The target is an SCP2 domain-containing protein from an Actinomycetes bacterium.

Target sequence: MKLLSDEWLAFVSEQAAALPRSEGASLVMQHVVSGSPSGKVQCWVELRDGELVDLAVGKRADATCTITWTYEDALAALRGADLDVAFMRGRLKLDGDYRSFMYDLRPVFASPEGQALLAAVRSVTED

Starting nanobody, numbered sequentially along the chain: QVQLVETGGGLVQAGGSLRLSCVASGGSFSIFAMGWFRQAPGKERDFVAGIFWESGRTYYQDSVKGRFTISRDNAKNTVYLQMNSLKPEDTAVYYCKAGIPYADRPRKLYEVWGRGTLVTVSS

Every structure and change in binding described here is predicted, not measured.

What happens when the nanobody takes F to V at position 32 and L to A at position 109?

Prediction: Computed binding drops steeply. Both original side chains rest against the target's F87 and Y98, and binder F32 also reaches target M102 and Y103. The mutant cannot be placed reliably, perhaps because smaller side chains leave this hydrophobic patch poorly covered. The starting nanobody remains the working design.

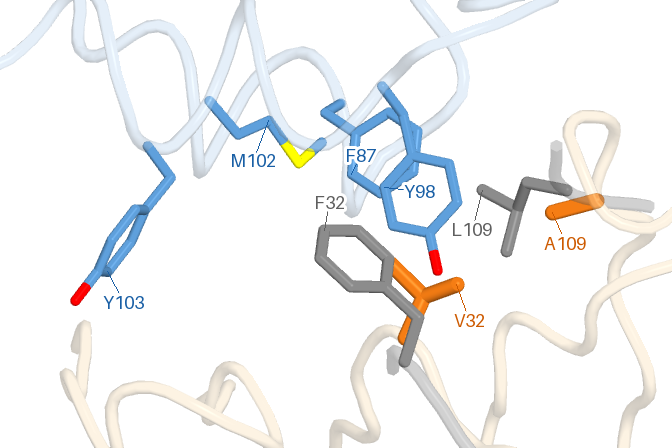
F to V at 32 and L to A at 109, with old side chains gray, new ones orange, and target F87, Y98, M102 and Y103 blue. Here and below, any dashes link polar atoms that lie close in one sampled model; the text goes by what most predictions agree on, which may be fewer bonds.

How about E to Y at position 54 with P to L at position 101?

Prediction: This mutant comes out behind. Position 54 trades a salt bridge with target R99 for contact with target Y103. The new leucine meets target Y98, but binder P106 and L109 lose their hold on that residue.

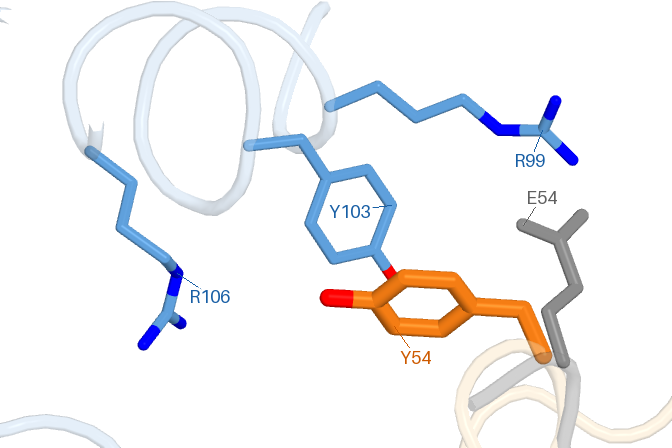
E to Y at 54, beside target R99, Y103 and R106.

What do F to Y at position 32 and K to Y at position 108 do?

Prediction: Computed binding holds about level. Binder Y32 keeps the aromatic contacts but loses target M102, while position 108 still lies against target G96. Tyrosine seems a tolerable ring at 32.

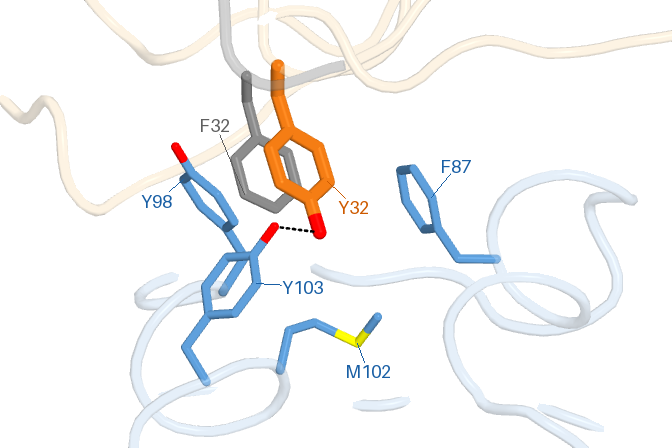
F to Y at 32, among target F87, Y98, M102 and Y103.

And R to S at position 57 with K to L at position 108?

Prediction: The mutant roughly ties with the working design. Serine gives up a salt bridge to target D84 but escapes the like charge of target R106, effects that may cancel. Leucine only grazes target D95 and G96.

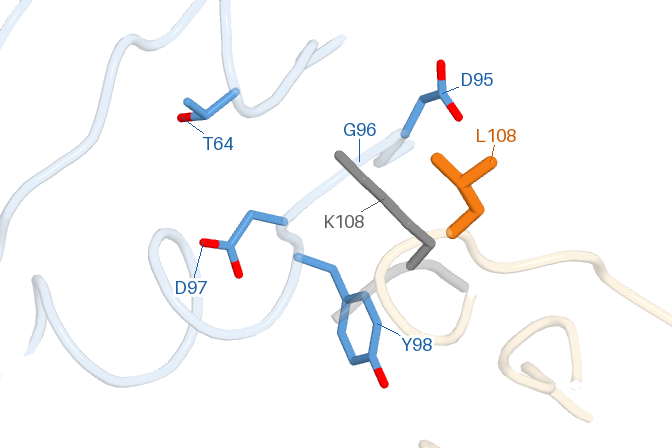
K to L at 108, near target D95, G96 and D97.

What follows from E to I at position 54 and K to D at position 108?

Prediction: Computed binding goes down. Isoleucine cannot keep the salt bridge to target R99, and aspartate brings negative charge toward target D95 and D97. Either could hurt, but there is no dependable structure to check.

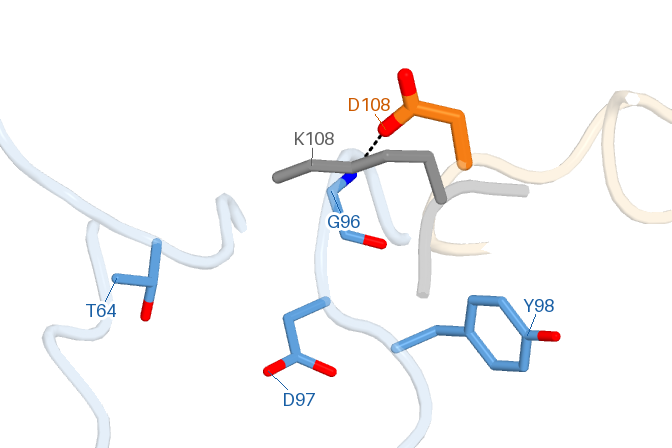
K to D at 108, near target G96, D97 and Y98.

How does A to N at position 33 fare alongside R to S at position 105?

Prediction: It comes out ahead and becomes the working design. Alanine touches target M88, and the longer asparagine reaches target F87 too. Position 105 has no lasting target contact before or after, though the pairing leaves the credit unresolved.

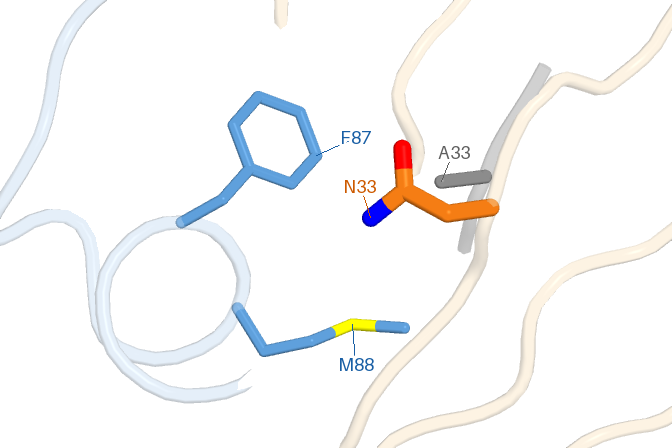
A to N at 33, beside target F87 and M88.

What about N to P at position 33 and F to G at position 52?

Prediction: The mutant falls far behind, with no trustworthy placement. Glycine removes a ring that lies against target D84, F87, M88 and M102, probably leaving a gap. Proline may also distort the binder's CDR1 loop.

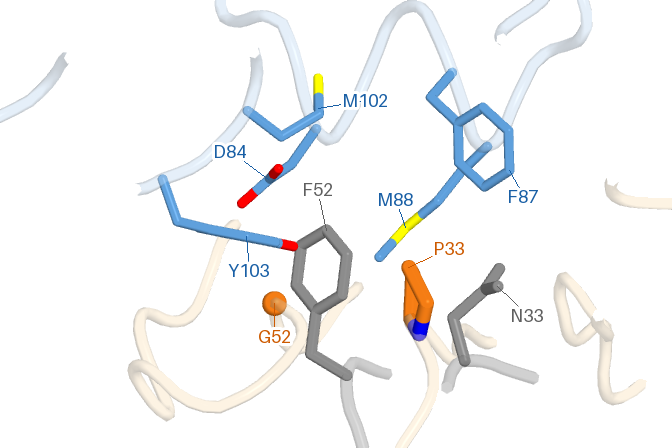
N to P at 33 and F to G at 52, with target D84, F87, M88 and M102.

Where do G to P at position 50 and Y to F at position 59 lead?

Prediction: Computed binding hardly moves. Proline fits closer to target M88. Phenylalanine loses the hydrogen bond to target D84 but still covers it, along with V85 and M88, suggesting that the ring matters more than the hydroxyl.

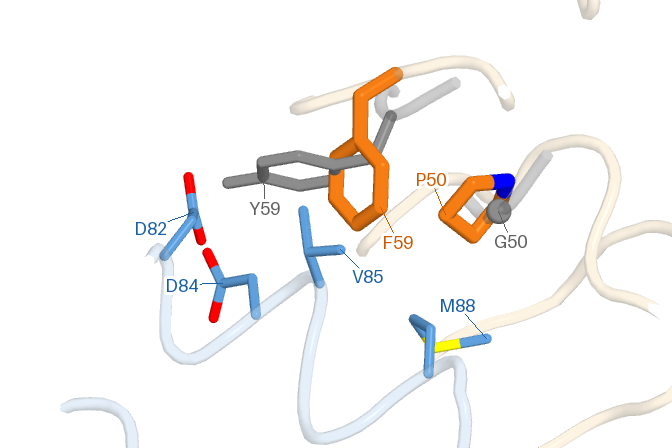
G to P at 50 and Y to F at 59, with target D84, V85 and M88.

What if F to V at position 32 comes with K to S at position 108?

Prediction: This pair comes out behind. Serine gains a hydrogen bond to target D95, but valine retains only target Y98, losing F87, M102 and Y103. It looks too short to span the patch.

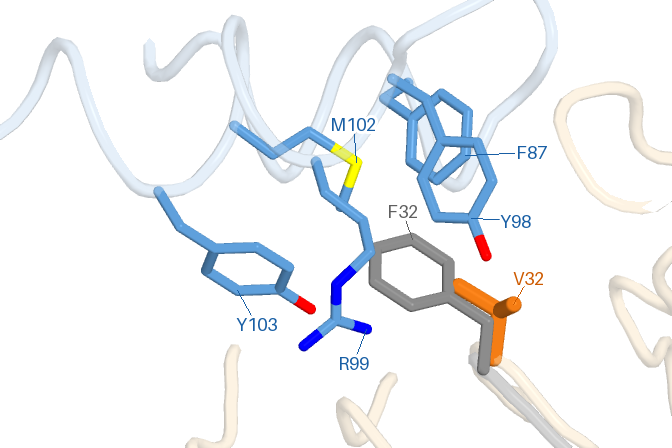
F to V at 32, facing target F87, Y98, M102 and Y103.

What comes of R to Y at position 57 and R to G at position 107?

Prediction: Computed binding rises sharply, and both swaps enter the working design. Tyrosine lies against target R106, replacing a meeting of positive charges. Glycine gives up arginine's links to target D97 and S100 but forms a backbone-to-backbone hydrogen bond with target G96. Nearby contacts rearrange, with target M88 gaining binder F37 and loosening from binder N33 and F52. Charge relief and backbone flexibility could both contribute.

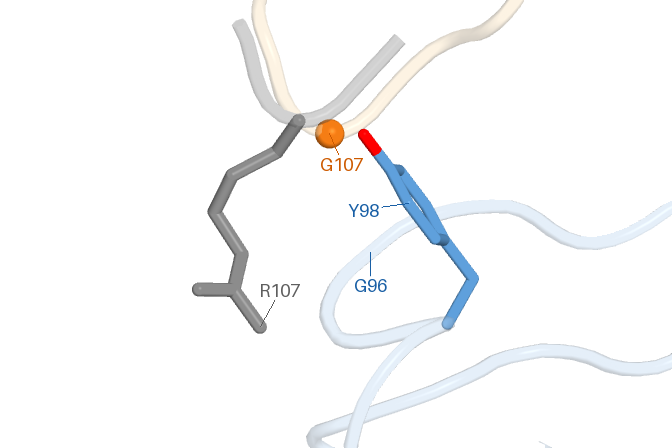
R to G at 107 near target G96 and Y98, with the old binder overlaid on the new pose.

How do G to L at position 35 and F to L at position 52 compare?

Prediction: They land far behind, and the binding arrangement is uncertain. Leucine at 35 may crowd target M88, while at 52 it lacks the broad ring that meets target D84, F87, M102 and Y103.

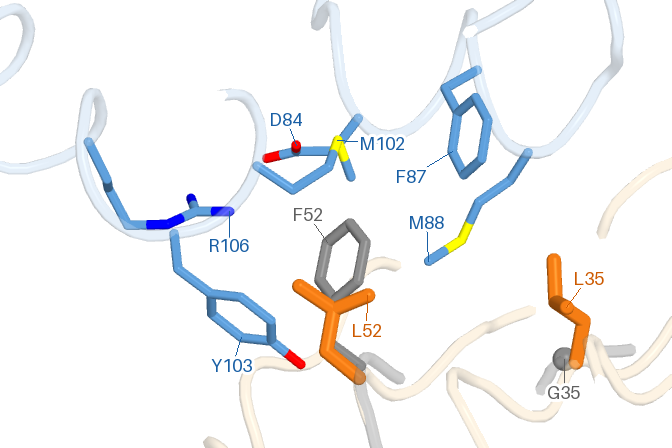
G to L at 35 and F to L at 52, with target D84, F87, M88, M102 and Y103.

What about F to R at position 32 with N to Y at position 33?

Prediction: Computed binding plunges, and no convincing complex emerges. Arginine would put a charge into the patch around target F87 and Y98, and tyrosine may be too bulky beside target M88.

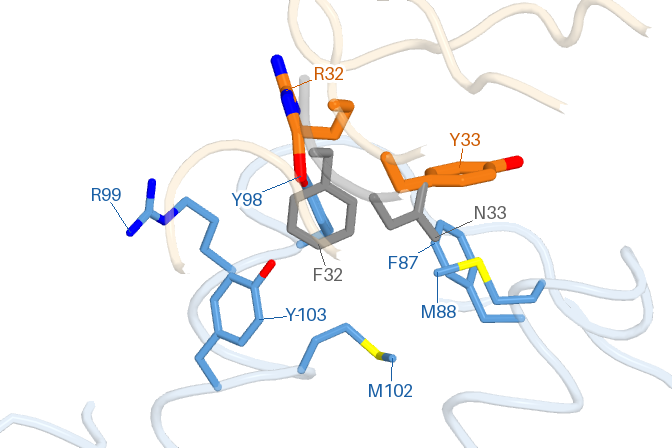
F to R at 32 and N to Y at 33, near target F87, M88 and Y98.

What happens with N to A at position 33 and S to A at position 55?

Prediction: The mutant comes out ahead and takes over as the working design. Position 33 only brushes target F87 and M88 either way. Binder A55 settles against target Y103, which serine scarcely reaches, and binder Y57 joins it there. A less polar neighbor plausibly suits that ring, though neither swap is tested alone.

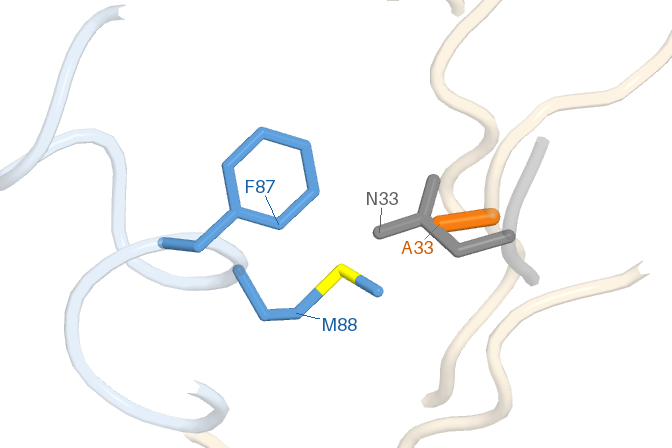
N to A at 33, beside target F87 and M88.

And G to R at position 35 with Y to W at position 57?

Prediction: Computed binding goes down a long way. Tryptophan keeps tyrosine's partners, target Y103 and R106, and arginine adds a hydrogen bond to the backbone of target F87. However, binder F37 leaves target M88, and binder E54 loses its hydrogen bond to target Y103. These contacts do not readily explain so large a drop.

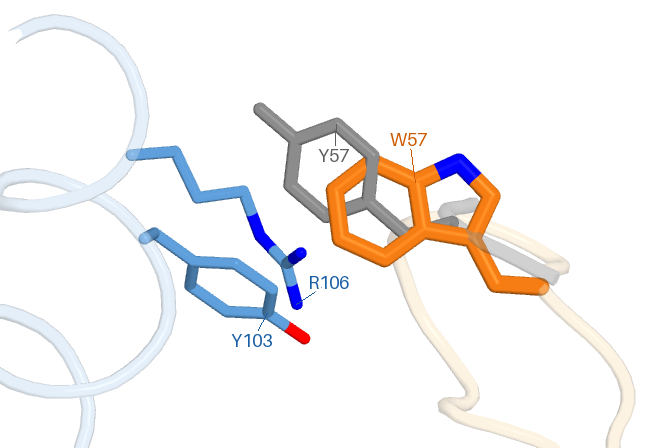
Y to W at 57, beside target Y103 and R106.

What do F to L at position 32 and F to N at position 52 bring?

Prediction: This mutant trails by a wide margin. Leucine no longer reaches target Y103. Asparagine hydrogen-bonds to target D84 but abandons F87 and M102, and the new polar bond apparently cannot repay the lost hydrophobic contact.

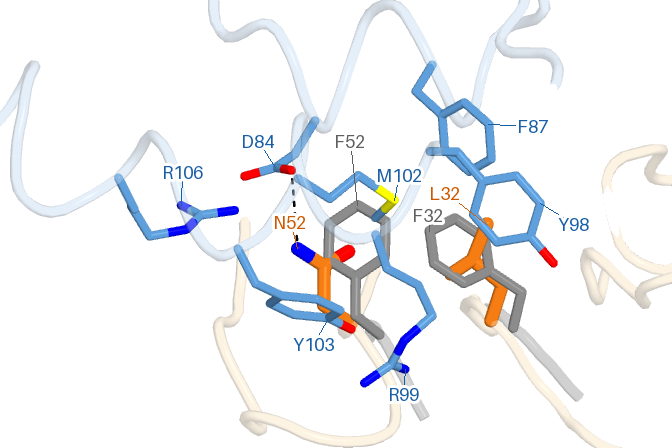
F to L at 32 and F to N at 52, with target D84, F87, M102 and Y103.

How about F to I at position 32 and G to H at position 50?

Prediction: Computed binding falls heavily, leaving no reliable structure. Isoleucine is hydrophobic but may not stretch across target F87, Y98, M102 and Y103 as the ring does. Histidine may crowd target M88, although the more compact proline appears tolerated at 50.

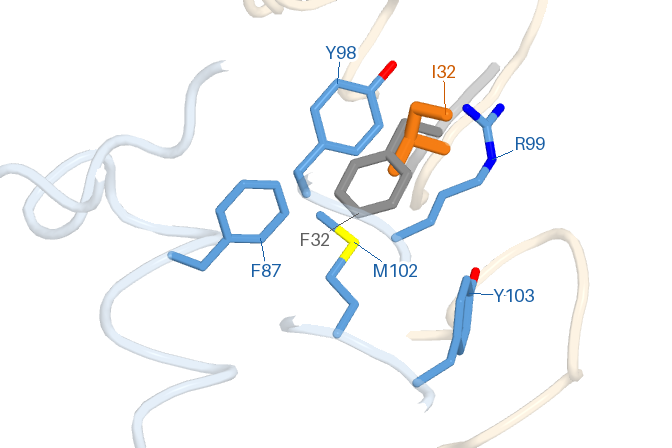
F to I at 32, facing target F87, Y98, M102 and Y103.

What follows from M to I at position 34 and Y to E at position 59?

Prediction: The pair comes out behind. Position 34 loses a faint contact with target M88. Glutamate also leaves that methionine and sits near the acidic target D82 and D84, where repulsion is likely.

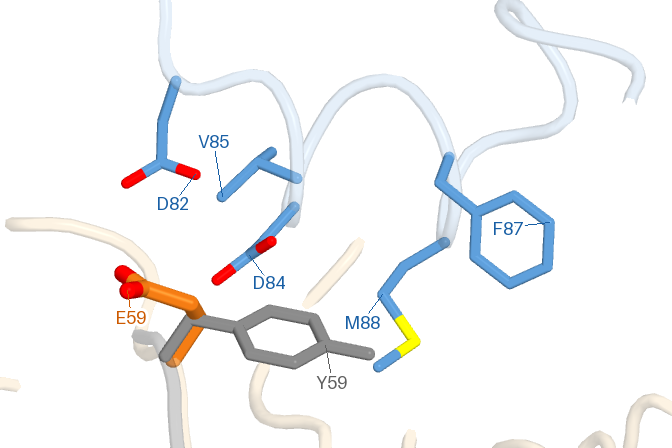
Y to E at 59, near target D82, D84, V85 and M88.

Where do A to S at position 55 and Y to R at position 57 lead?

Prediction: Computed binding goes down sharply. Serine draws away from target Y103, and binder E54 loses its hydrogen bond there. Arginine forms a salt bridge with target D84 but again faces the like charge of target R106. The uncharged, less polar pair seems to suit this surface better.

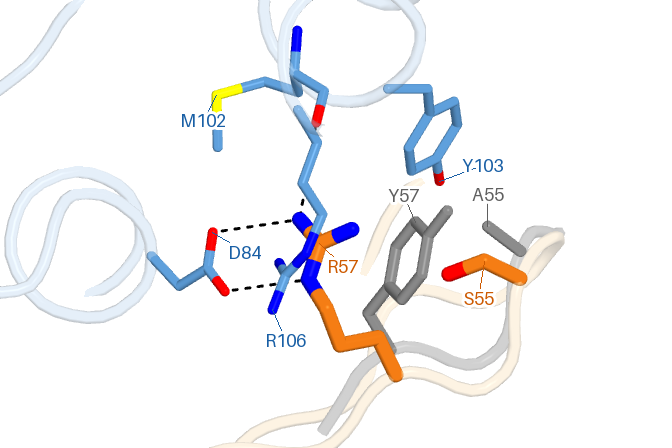
A to S at 55 and Y to R at 57, with target D84, M102, Y103 and R106.

The best design overall carries S to A at position 55, R to Y at position 57, R to S at position 105 and R to G at position 107, with position 33 back at alanine. It comes out far ahead of the start in the prediction, and its interface is modelled with confidence.

Final sequence: QVQLVETGGGLVQAGGSLRLSCVASGGSFSIFAMGWFRQAPGKERDFVAGIFWEAGYTYYQDSVKGRFTISRDNAKNTVYLQMNSLKPEDTAVYYCKAGIPYADSPGKLYEVWGRGTLVTVSS

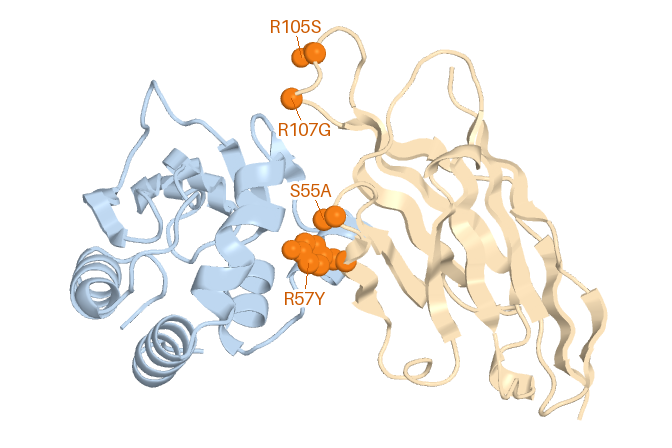
The final complex, with the target pale blue, the binder pale orange and side chains that differ from the start as orange spheres.

For this target, the predictions favor aromatic rings at binder positions 32 and 52, which together with L109 cover target F87, Y98, M102 and Y103. Further rings at 37, 47 and 59 surround target M88. Alanine at 55 and tyrosine at 57 suit the surface at target Y103 and R106, while glycine at 107 pairs with the backbone of target G96. Around the edge, binder D46, E54 and K108 complement the charges of target R89, R99 and D95, though 108 tolerates some change.

Because the swaps come in pairs, individual preferences remain inferences. With that caution, the predictions argue against losing the ring at 32 or 52, adding bulk at 35, giving up the glutamate at 54, or placing like charges together, as with arginine at 57 or glutamate at 59.